Side-chain replacements in a nanobody against a LexA DNA-binding domain protein

The site on this bacterial LexA repressor DNA-binding domain-containing protein poses a mixed chemical problem. Its helices and an adjoining loop present aromatic and aliphatic side chains among amides, charges and backbone groups, so a binder must cover nonpolar surface without stranding polar atoms away from water. The binder here is a 116-residue nanobody. All structures and effects on binding are inferred by computation, and none is measured.

Target sequence: MAENLEKPGVPQPARQFTTKQGQYLAFIYNYTAINGRPPSEADMQRYFRTAPPNVHDMILRLDEGGWIERTPGQARSIRVLVPPEELPVLKA

Starting nanobody: QLQLVESGGGLVQAGGSMRLSCAASGTTPRTVLGWHRQAPGKQRELVAKILDPVIGYDDSVKGRFTISRDNTKNTVYLQMNSLKVEDTAVYYCAAIVLTRDNKTYWGQGTQVTVSS

Structure prediction before any mutation:
Amino acid sequence: MAENLEKPGVPQPARQFTTKQGQYLAFIYNYTAINGRPPSEADMQRYFRTAPPNVHDMILRLDEGGWIERTPGQARSIRVLVPPEELPVLKA
Amino acid sequence: QLQLVESGGGLVQAGGSMRLSCAASGTTPRTVLGWHRQAPGKQRELVAKILDPVIGYDDSVKGRFTISRDNTKNTVYLQMNSLKVEDTAVYYCAAIVLTRDNKTYWGQGTQVTVSS
Repeated sequence: MAENLEKPGVPQPARQFTTKQGQYLAFIYNYTAINGRPPSEADMQRYFRTAPPNVHDMILRLDEGGWIERTPGQARSIRVLVPPEELPVLKA
Repeated sequence: QLQLVESGGGLVQAGGSMRLSCAASGTTPRTVLGWHRQAPGKQRELVAKILDPVIGYDDSVKGRFTISRDNTKNTVYLQMNSLKVEDTAVYYCAAIVLTRDNKTYWGQGTQVTVSS
């Protein structure tokens, strides 16, 4: 292990989040850029075709990773903290 | 730098269809592409925009207009169906480069005229 503490899930300087986490970050960013407000959890369920607990768990992990800011219990409160140029391309 | 060239405008009967194209050379992978329109005496307003695969439409055109993008040709399209006289406007292609400044680039516009 390197002498300094590295952030969890950081293999190389280019990316800290997993591929799946990156897709959620990109979706939140693209959705906000297009719609002028953040997606709801239901919007993410619909886009990723997944159940509500899976979306909620992902949001908690993104928050723990320091890649988003949000207000728990408030819909559409997620803000992506990752610079736009570091986000992956969103898959269809 | 970025160049946006619209084509496909013209005269069409109400109820008809028309497809606009925009050659968007010089775009980056993080470029939002879209269409705006400006009717005489009115402010320019959003029609549709796309940042693949997310799409947004103005409520006045939902269900009638479809935006699409061909990334291999750097071209964005606007398919306009069920056209109404109130759709008459100059249509502008727009590109927003998603950086910290979010600069918007505009084409020269193409006239769409819908006759009754």

Numbering runs sequentially along each chain and follows no antibody scheme. Replacements are always in the nanobody. Each mutant is built from and compared with the incumbent, the best design up to that point.

(1) Leu51Phe + Pro53Lys alters the binding loop CDR2, where Leu51 rests against target Asn30 and Ile34, and Pro53 against target Tyr47, Leu90, Lys91 and Ala92. The mutant is predicted to bind far worse and is set aside. The model cannot place it reliably. A bulkier ring at 51 or a flexible, charged chain at 53 could each disturb the fit.

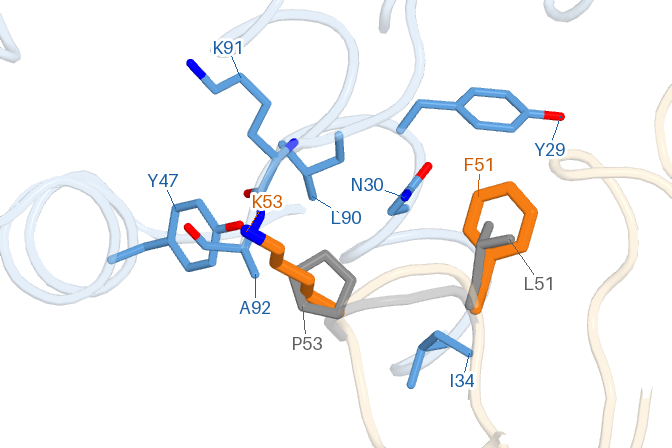
Leu51Phe + Pro53Lys is overlaid on the incumbent's pose near target Asn30, Ile34, Tyr47 and Leu90, with old side chains gray, new ones orange and target residues blue. The close-ups each come from a single predicted structure, whose polar contacts are dashed; the text follows the consensus of the predictions, so the two can differ.

(2) Leu51Trp changes only the leucine lying against target Asn30 and Ile34. This replacement is predicted to diminish binding sharply, and leucine stays. No dependable complex emerges, which suggests that the space beside the target helix suits a branched aliphatic group better than a broad, rigid indole.

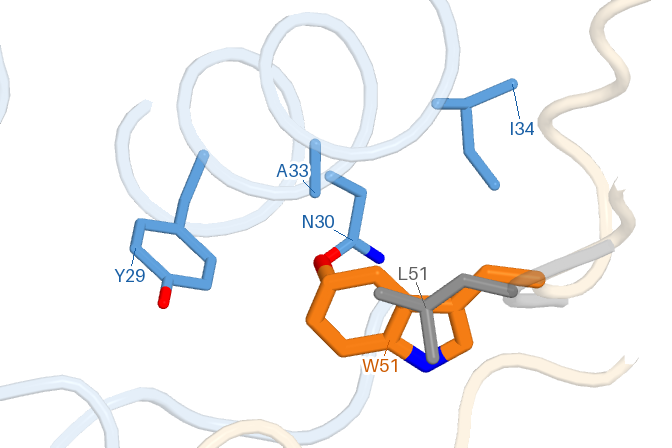
Leu51Trp is shown with target Tyr29, Asn30, Ala33 and Ile34.

(3) Arg30Leu + Pro53Leu replaces a CDR1 arginine that grazes target Pro84, Leu87 and Pro88, along with the proline seated against target Tyr47 and Leu90 to Ala92. By the model, the mutant is much less likely to bind, and it is dropped. Its placement is uncertain. Loss of either the arginine's hydrogen-bond donors or the proline's rigidity may be responsible.

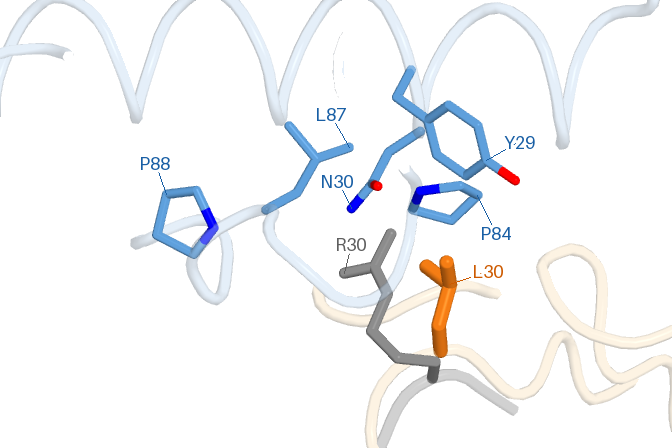
Arg30Leu is overlaid on the incumbent's pose near target Pro84, Leu87 and Pro88.

(4) Ile50Tyr puts a phenol ring at a CDR2 position that only brushes target Ile34. The mutant is predicted to bind much worse, so the starting design remains the incumbent. Tyr50 makes the same marginal contact, while neighbouring Lys49 loses its hydrogen bond to the backbone of target Ala33. The larger ring may displace this stretch of the nanobody.

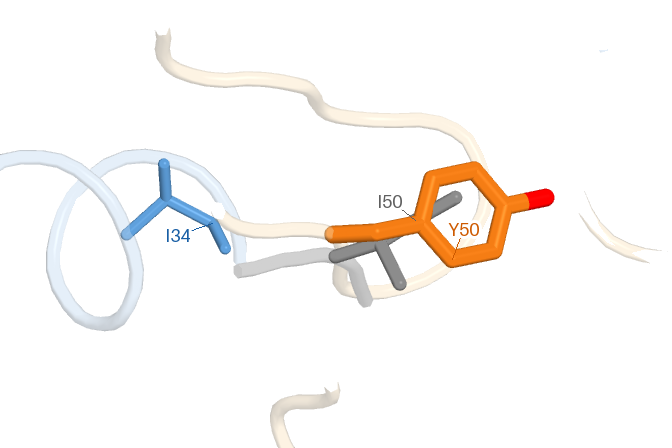
Ile50Tyr appears beside target Ile34.

(5) Ile55Arg + Thr99Ser changes a CDR2 isoleucine in glancing contact with target Ile34 and a CDR3 threonine with no persistent target contact. The pair is predicted to boost binding, and both replacements are carried forward. Arg55 still only skims Ile34, and Ser99 finds no regular partner, so their contacts do not explain the gain.

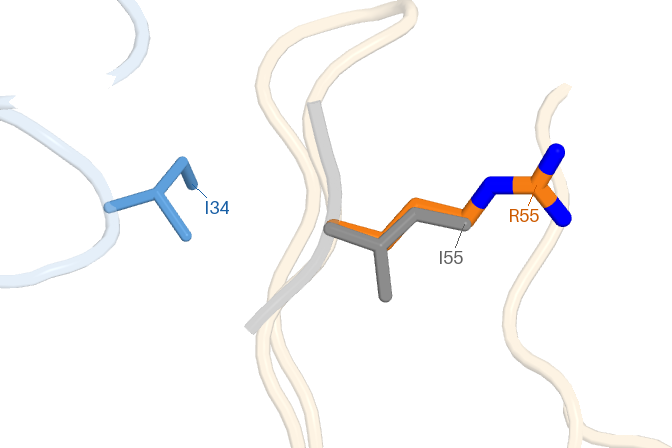
Ile55Arg is shown next to target Ile34.

(6) Arg30Phe removes an arginine that, in the new incumbent, hydrogen-bonds to the backbone of target Pro84 and Leu87 and lies against Pro84 and Glu85. The model makes this mutant far less likely to bind, and arginine is retained. No credible bound arrangement is found. A phenyl ring cannot donate hydrogen bonds, so a polar link to the target loop is probably lost.

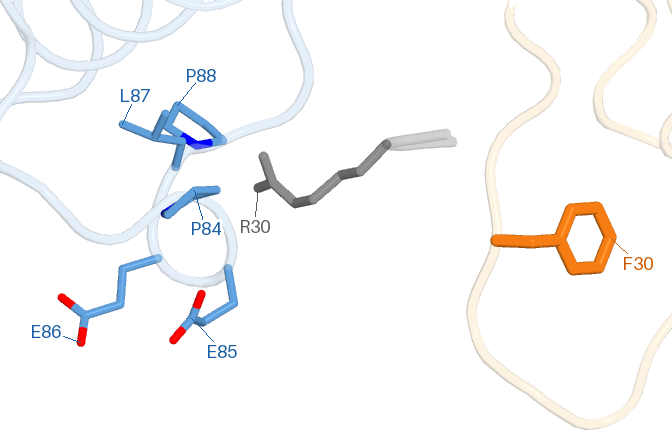
Arg30Phe is superimposed on the incumbent's pose beside target Pro84 through Pro88.

(7) Val32Asp + Asp52Tyr alters a CDR1 valine lightly touching target Ala33 and Ile34, and a CDR2 aspartate whose backbone hydrogen-bonds to target Asn30. Together they are predicted to diminish binding greatly, and neither is kept. The model settles on no clear pose. A carboxylate near nonpolar side chains may be costly, or the tyrosine may crowd CDR2.

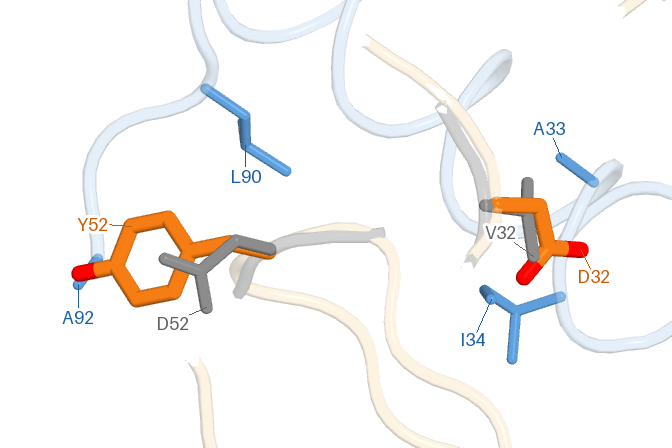
Val32Asp + Asp52Tyr is laid onto the incumbent's pose with target Ala33, Ile34, Leu90 and Ala92.

(8) Arg30Lys + Leu51Asn replaces the arginine bonded to the backbone of target Pro84 and Leu87, and the leucine that covers target Tyr29, Asn30 and Ile34 while bonding to Asn30 through its backbone. This mutant is predicted to bind far worse and is discarded. Its contacts cannot be assigned reliably. Lysine keeps the charge but lacks arginine's spread of donors, and asparagine makes a nonpolar contact polar; either could matter.

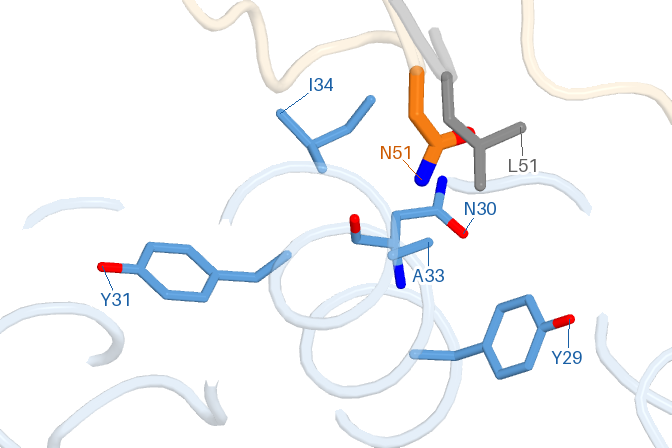
Leu51Asn is overlaid on the incumbent's pose near target Tyr29, Asn30 and Ile34.

(9) Val54Leu + Ile96Glu lengthens a CDR2 side chain that meets target Phe27, Asn30 and Ile34, and adds charge at a CDR3 position with no lasting target contact. The mutant is more likely to bind, by the model, and becomes the incumbent. Leu54 keeps Phe27 and Asn30, gives up Ile34, and reaches target Tyr31, Tyr47 and Leu90, while Glu96 remains unengaged. Fuller packing in this aromatic patch is a plausible cause, although neither replacement is tested alone.

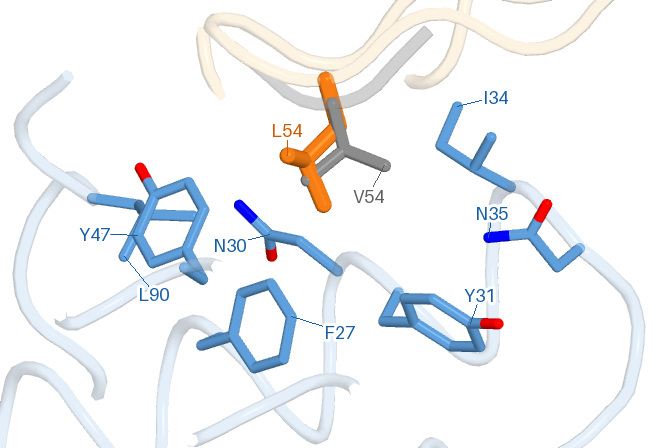
Val54Leu is shown among target Phe27, Asn30, Tyr31, Ile34, Tyr47 and Leu90.

(10) Ile50Leu + Pro53Glu changes the isoleucine at the edge of target Ile34 and the proline now resting on target Tyr47, Leu90 and Ala92. The pair is predicted to diminish binding, and the incumbent stands. Leu50 remains peripheral, and Glu53 keeps only Ala92. Nanobody Arg30 and Asp52 gain hydrogen bonds to target Asn30, and Asp52 also bonds to the Leu90 backbone. However, Arg30 loses its bond to target Leu87 and Leu54 leaves target Tyr47, so the added polar contacts apparently do not offset the losses.

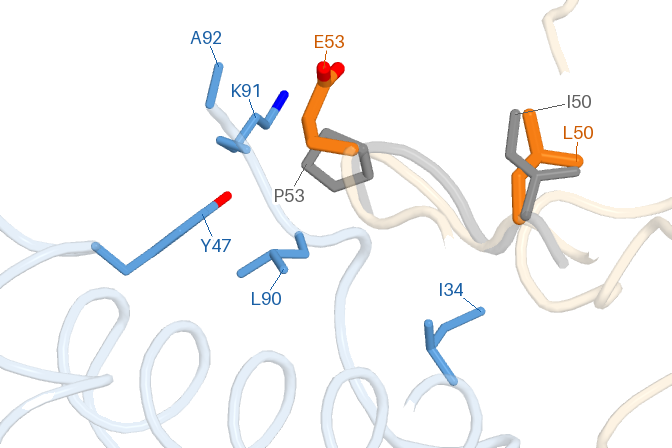
Ile50Leu + Pro53Glu appears with target Ile34, Tyr47, Leu90 and Ala92.

(11) Val32Lys + Gly56Ile enlarges two residues that skim target Ile34, the valine also brushing Ala33. The mutant is predicted to bind much worse and is not adopted. Lys32 bonds to the Ala33 backbone and meets Ile34, while Ile56 lies against target Ile34 and Asn35. The nanobody shifts, however, and its Lys49 loses the bond to Ala33. The added bulk may push it out of a more favorable position.

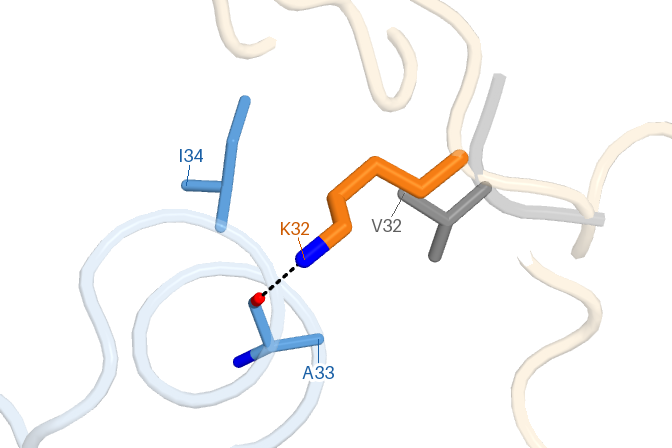
Val32Lys is shown beside target Ala33 and Ile34.

(12) Pro53Phe, on its own, replaces the proline touching target Tyr47, Leu90 and Ala92. By the model, this mutant is less likely to bind, and proline stays. Phe53 holds only Ala92, although nanobody Asp52 gains a hydrogen bond to target Asn30, and Leu98 and Arg100 pick up target Ala33 and Pro83, respectively. Nonpolar character alone seems insufficient, which points to proline's compact shape or constrained backbone.

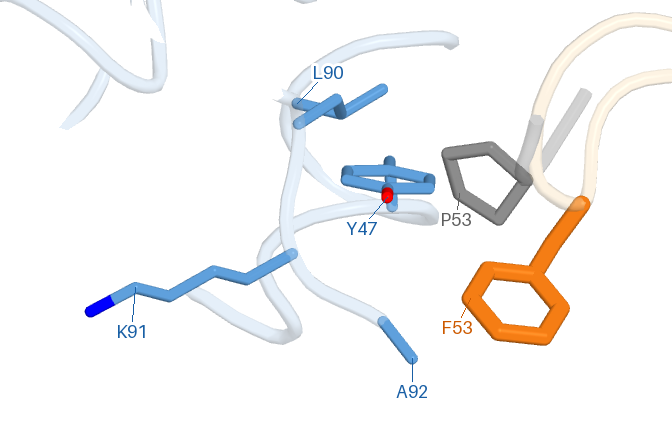
Pro53Phe is drawn with target Tyr47, Leu90, Lys91 and Ala92.

(13) Pro53Ala + Leu54Val trims both residues that share target Tyr47 and Leu90; the proline also touches target Ala92, and the leucine Phe27, Asn30 and Tyr31. The mutant is predicted to bind worse and is dropped. Ala53 reaches only Ala92, and Val54 only Asn30 and Ile34. Hydrogen bonds from nanobody Arg30 and Asp52 rearrange as in mutant 10. The smaller pair probably leaves the aromatic patch poorly covered.

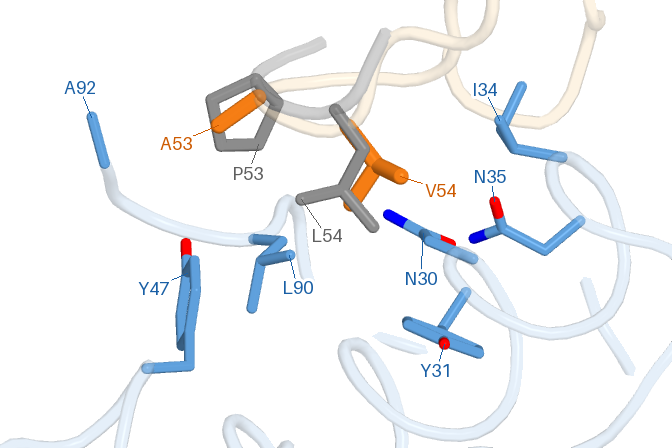
Pro53Ala + Leu54Val is shown near target Asn30, Tyr31, Ile34, Tyr47, Leu90 and Ala92.

(14) Pro53Tyr places a hydroxyl-bearing ring where proline meets target Tyr47, Leu90 and Ala92. It is predicted to diminish binding, leaving the incumbent unchanged. Tyr53 lies against target Lys91 and Ala92, while nanobody Asp52 contacts Leu90 and hydrogen-bonds to its backbone and to target Asn30. Like phenylalanine, tyrosine seems unable to reproduce proline's fit.

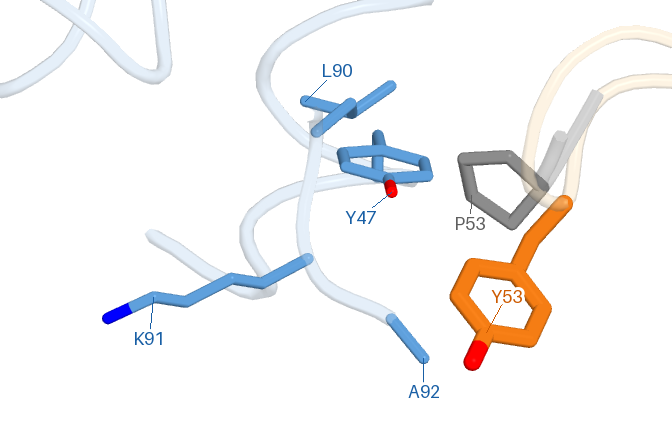
Pro53Tyr appears alongside target Tyr47, Leu90, Lys91 and Ala92.

(15) Arg55Ile restores the starting residue where arginine makes only faint contact with target Ile34. The mutant is predicted to bind better and takes over as incumbent. Ile55 is just as peripheral, but nanobody Arg100 gains a backbone hydrogen bond to target Glu85. The local contacts offer no explanation. The result hints that Thr99Ser was the useful part of mutant 5, though the surrounding sequence has since changed.

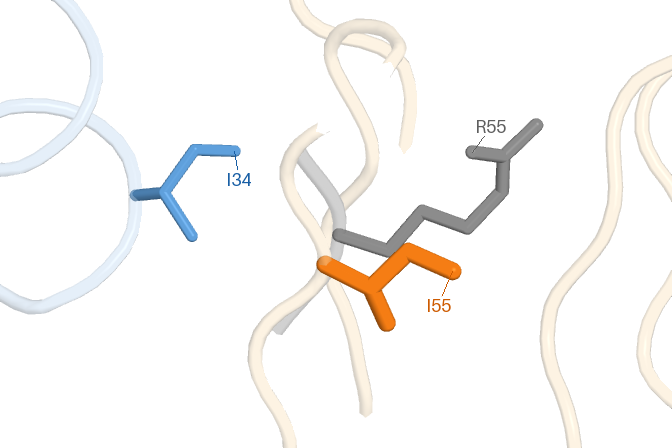
Arg55Ile is drawn next to target Ile34.

(16) Pro29Trp + Pro53Val replaces a CDR1 proline resting on target Val89 and the CDR2 proline on target Tyr47, Leu90 and Ala92. The model finds this mutant less likely to bind, and neither replacement is kept. Trp29 touches target Leu87 as well as Val89, Val53 keeps the proline's partners and adds Lys91, and nanobody Asp52 gains contacts with target Asn30, Val89 and Leu90. These contacts do not account for the decline; lost rigidity in either loop might.

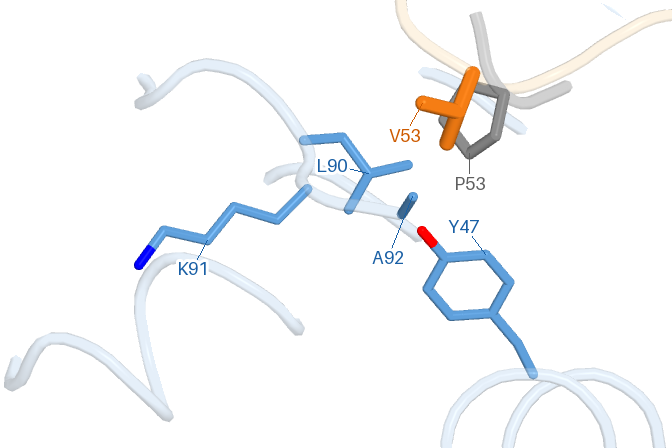
Pro53Val is shown with target Tyr47, Leu90, Lys91 and Ala92.

The best design overall is mutant 15, which differs from the start by Val54Leu + Ile96Glu + Thr99Ser. It is predicted to bind far better than the starting nanobody, and its interface is modelled with confidence.

Final nanobody: QLQLVESGGGLVQAGGSMRLSCAASGTTPRTVLGWHRQAPGKQRELVAKILDPLIGYDDSVKGRFTISRDNTKNTVYLQMNSLKVEDTAVYYCAAEVLSRDNKTYWGQGTQVTVSS

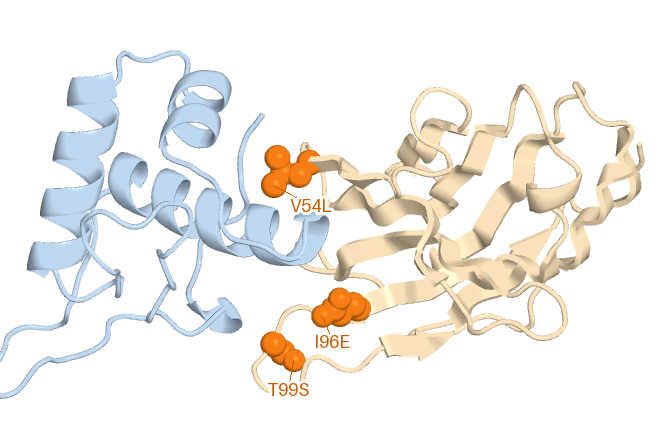
The whole final complex is shown with the target pale blue, the nanobody pale orange and the side chains of Val54Leu + Ile96Glu + Thr99Ser as orange spheres.

Against this target, the predictions favor a compact, nonpolar CDR2. Nanobody Leu51 covers target Asn30 and Ile34, Pro53 fits against target Tyr47, Leu90 and Ala92, and Leu54 extends among target Phe27, Tyr31, Tyr47 and Leu90. The preferred pattern is a medium aliphatic side chain at 51, proline at 53 and leucine over valine at 54, although the evidence at 54 comes only from paired replacements.

Around this core, the predictions favor long hydrogen-bond donors that reach the target backbone: Arg30 to target Pro84, and Lys49 to target Ala33. Nanobody Pro29 rests on target Val89, Leu98 covers target Tyr29 and Ala33, and Ser99 and Arg100 meet target Glu85. Positions 49, 98 and 100 are never varied, so their roles rest on modelled contacts.

The predictions disfavor aromatic replacements at nanobody positions 30, 50, 51 and 53, added bulk at 32 and 56 together, and changes that cost Lys49 its hydrogen bond. Extra contacts are a poor guide by themselves, since several mutants gain hydrogen bonds and are still predicted to bind worse.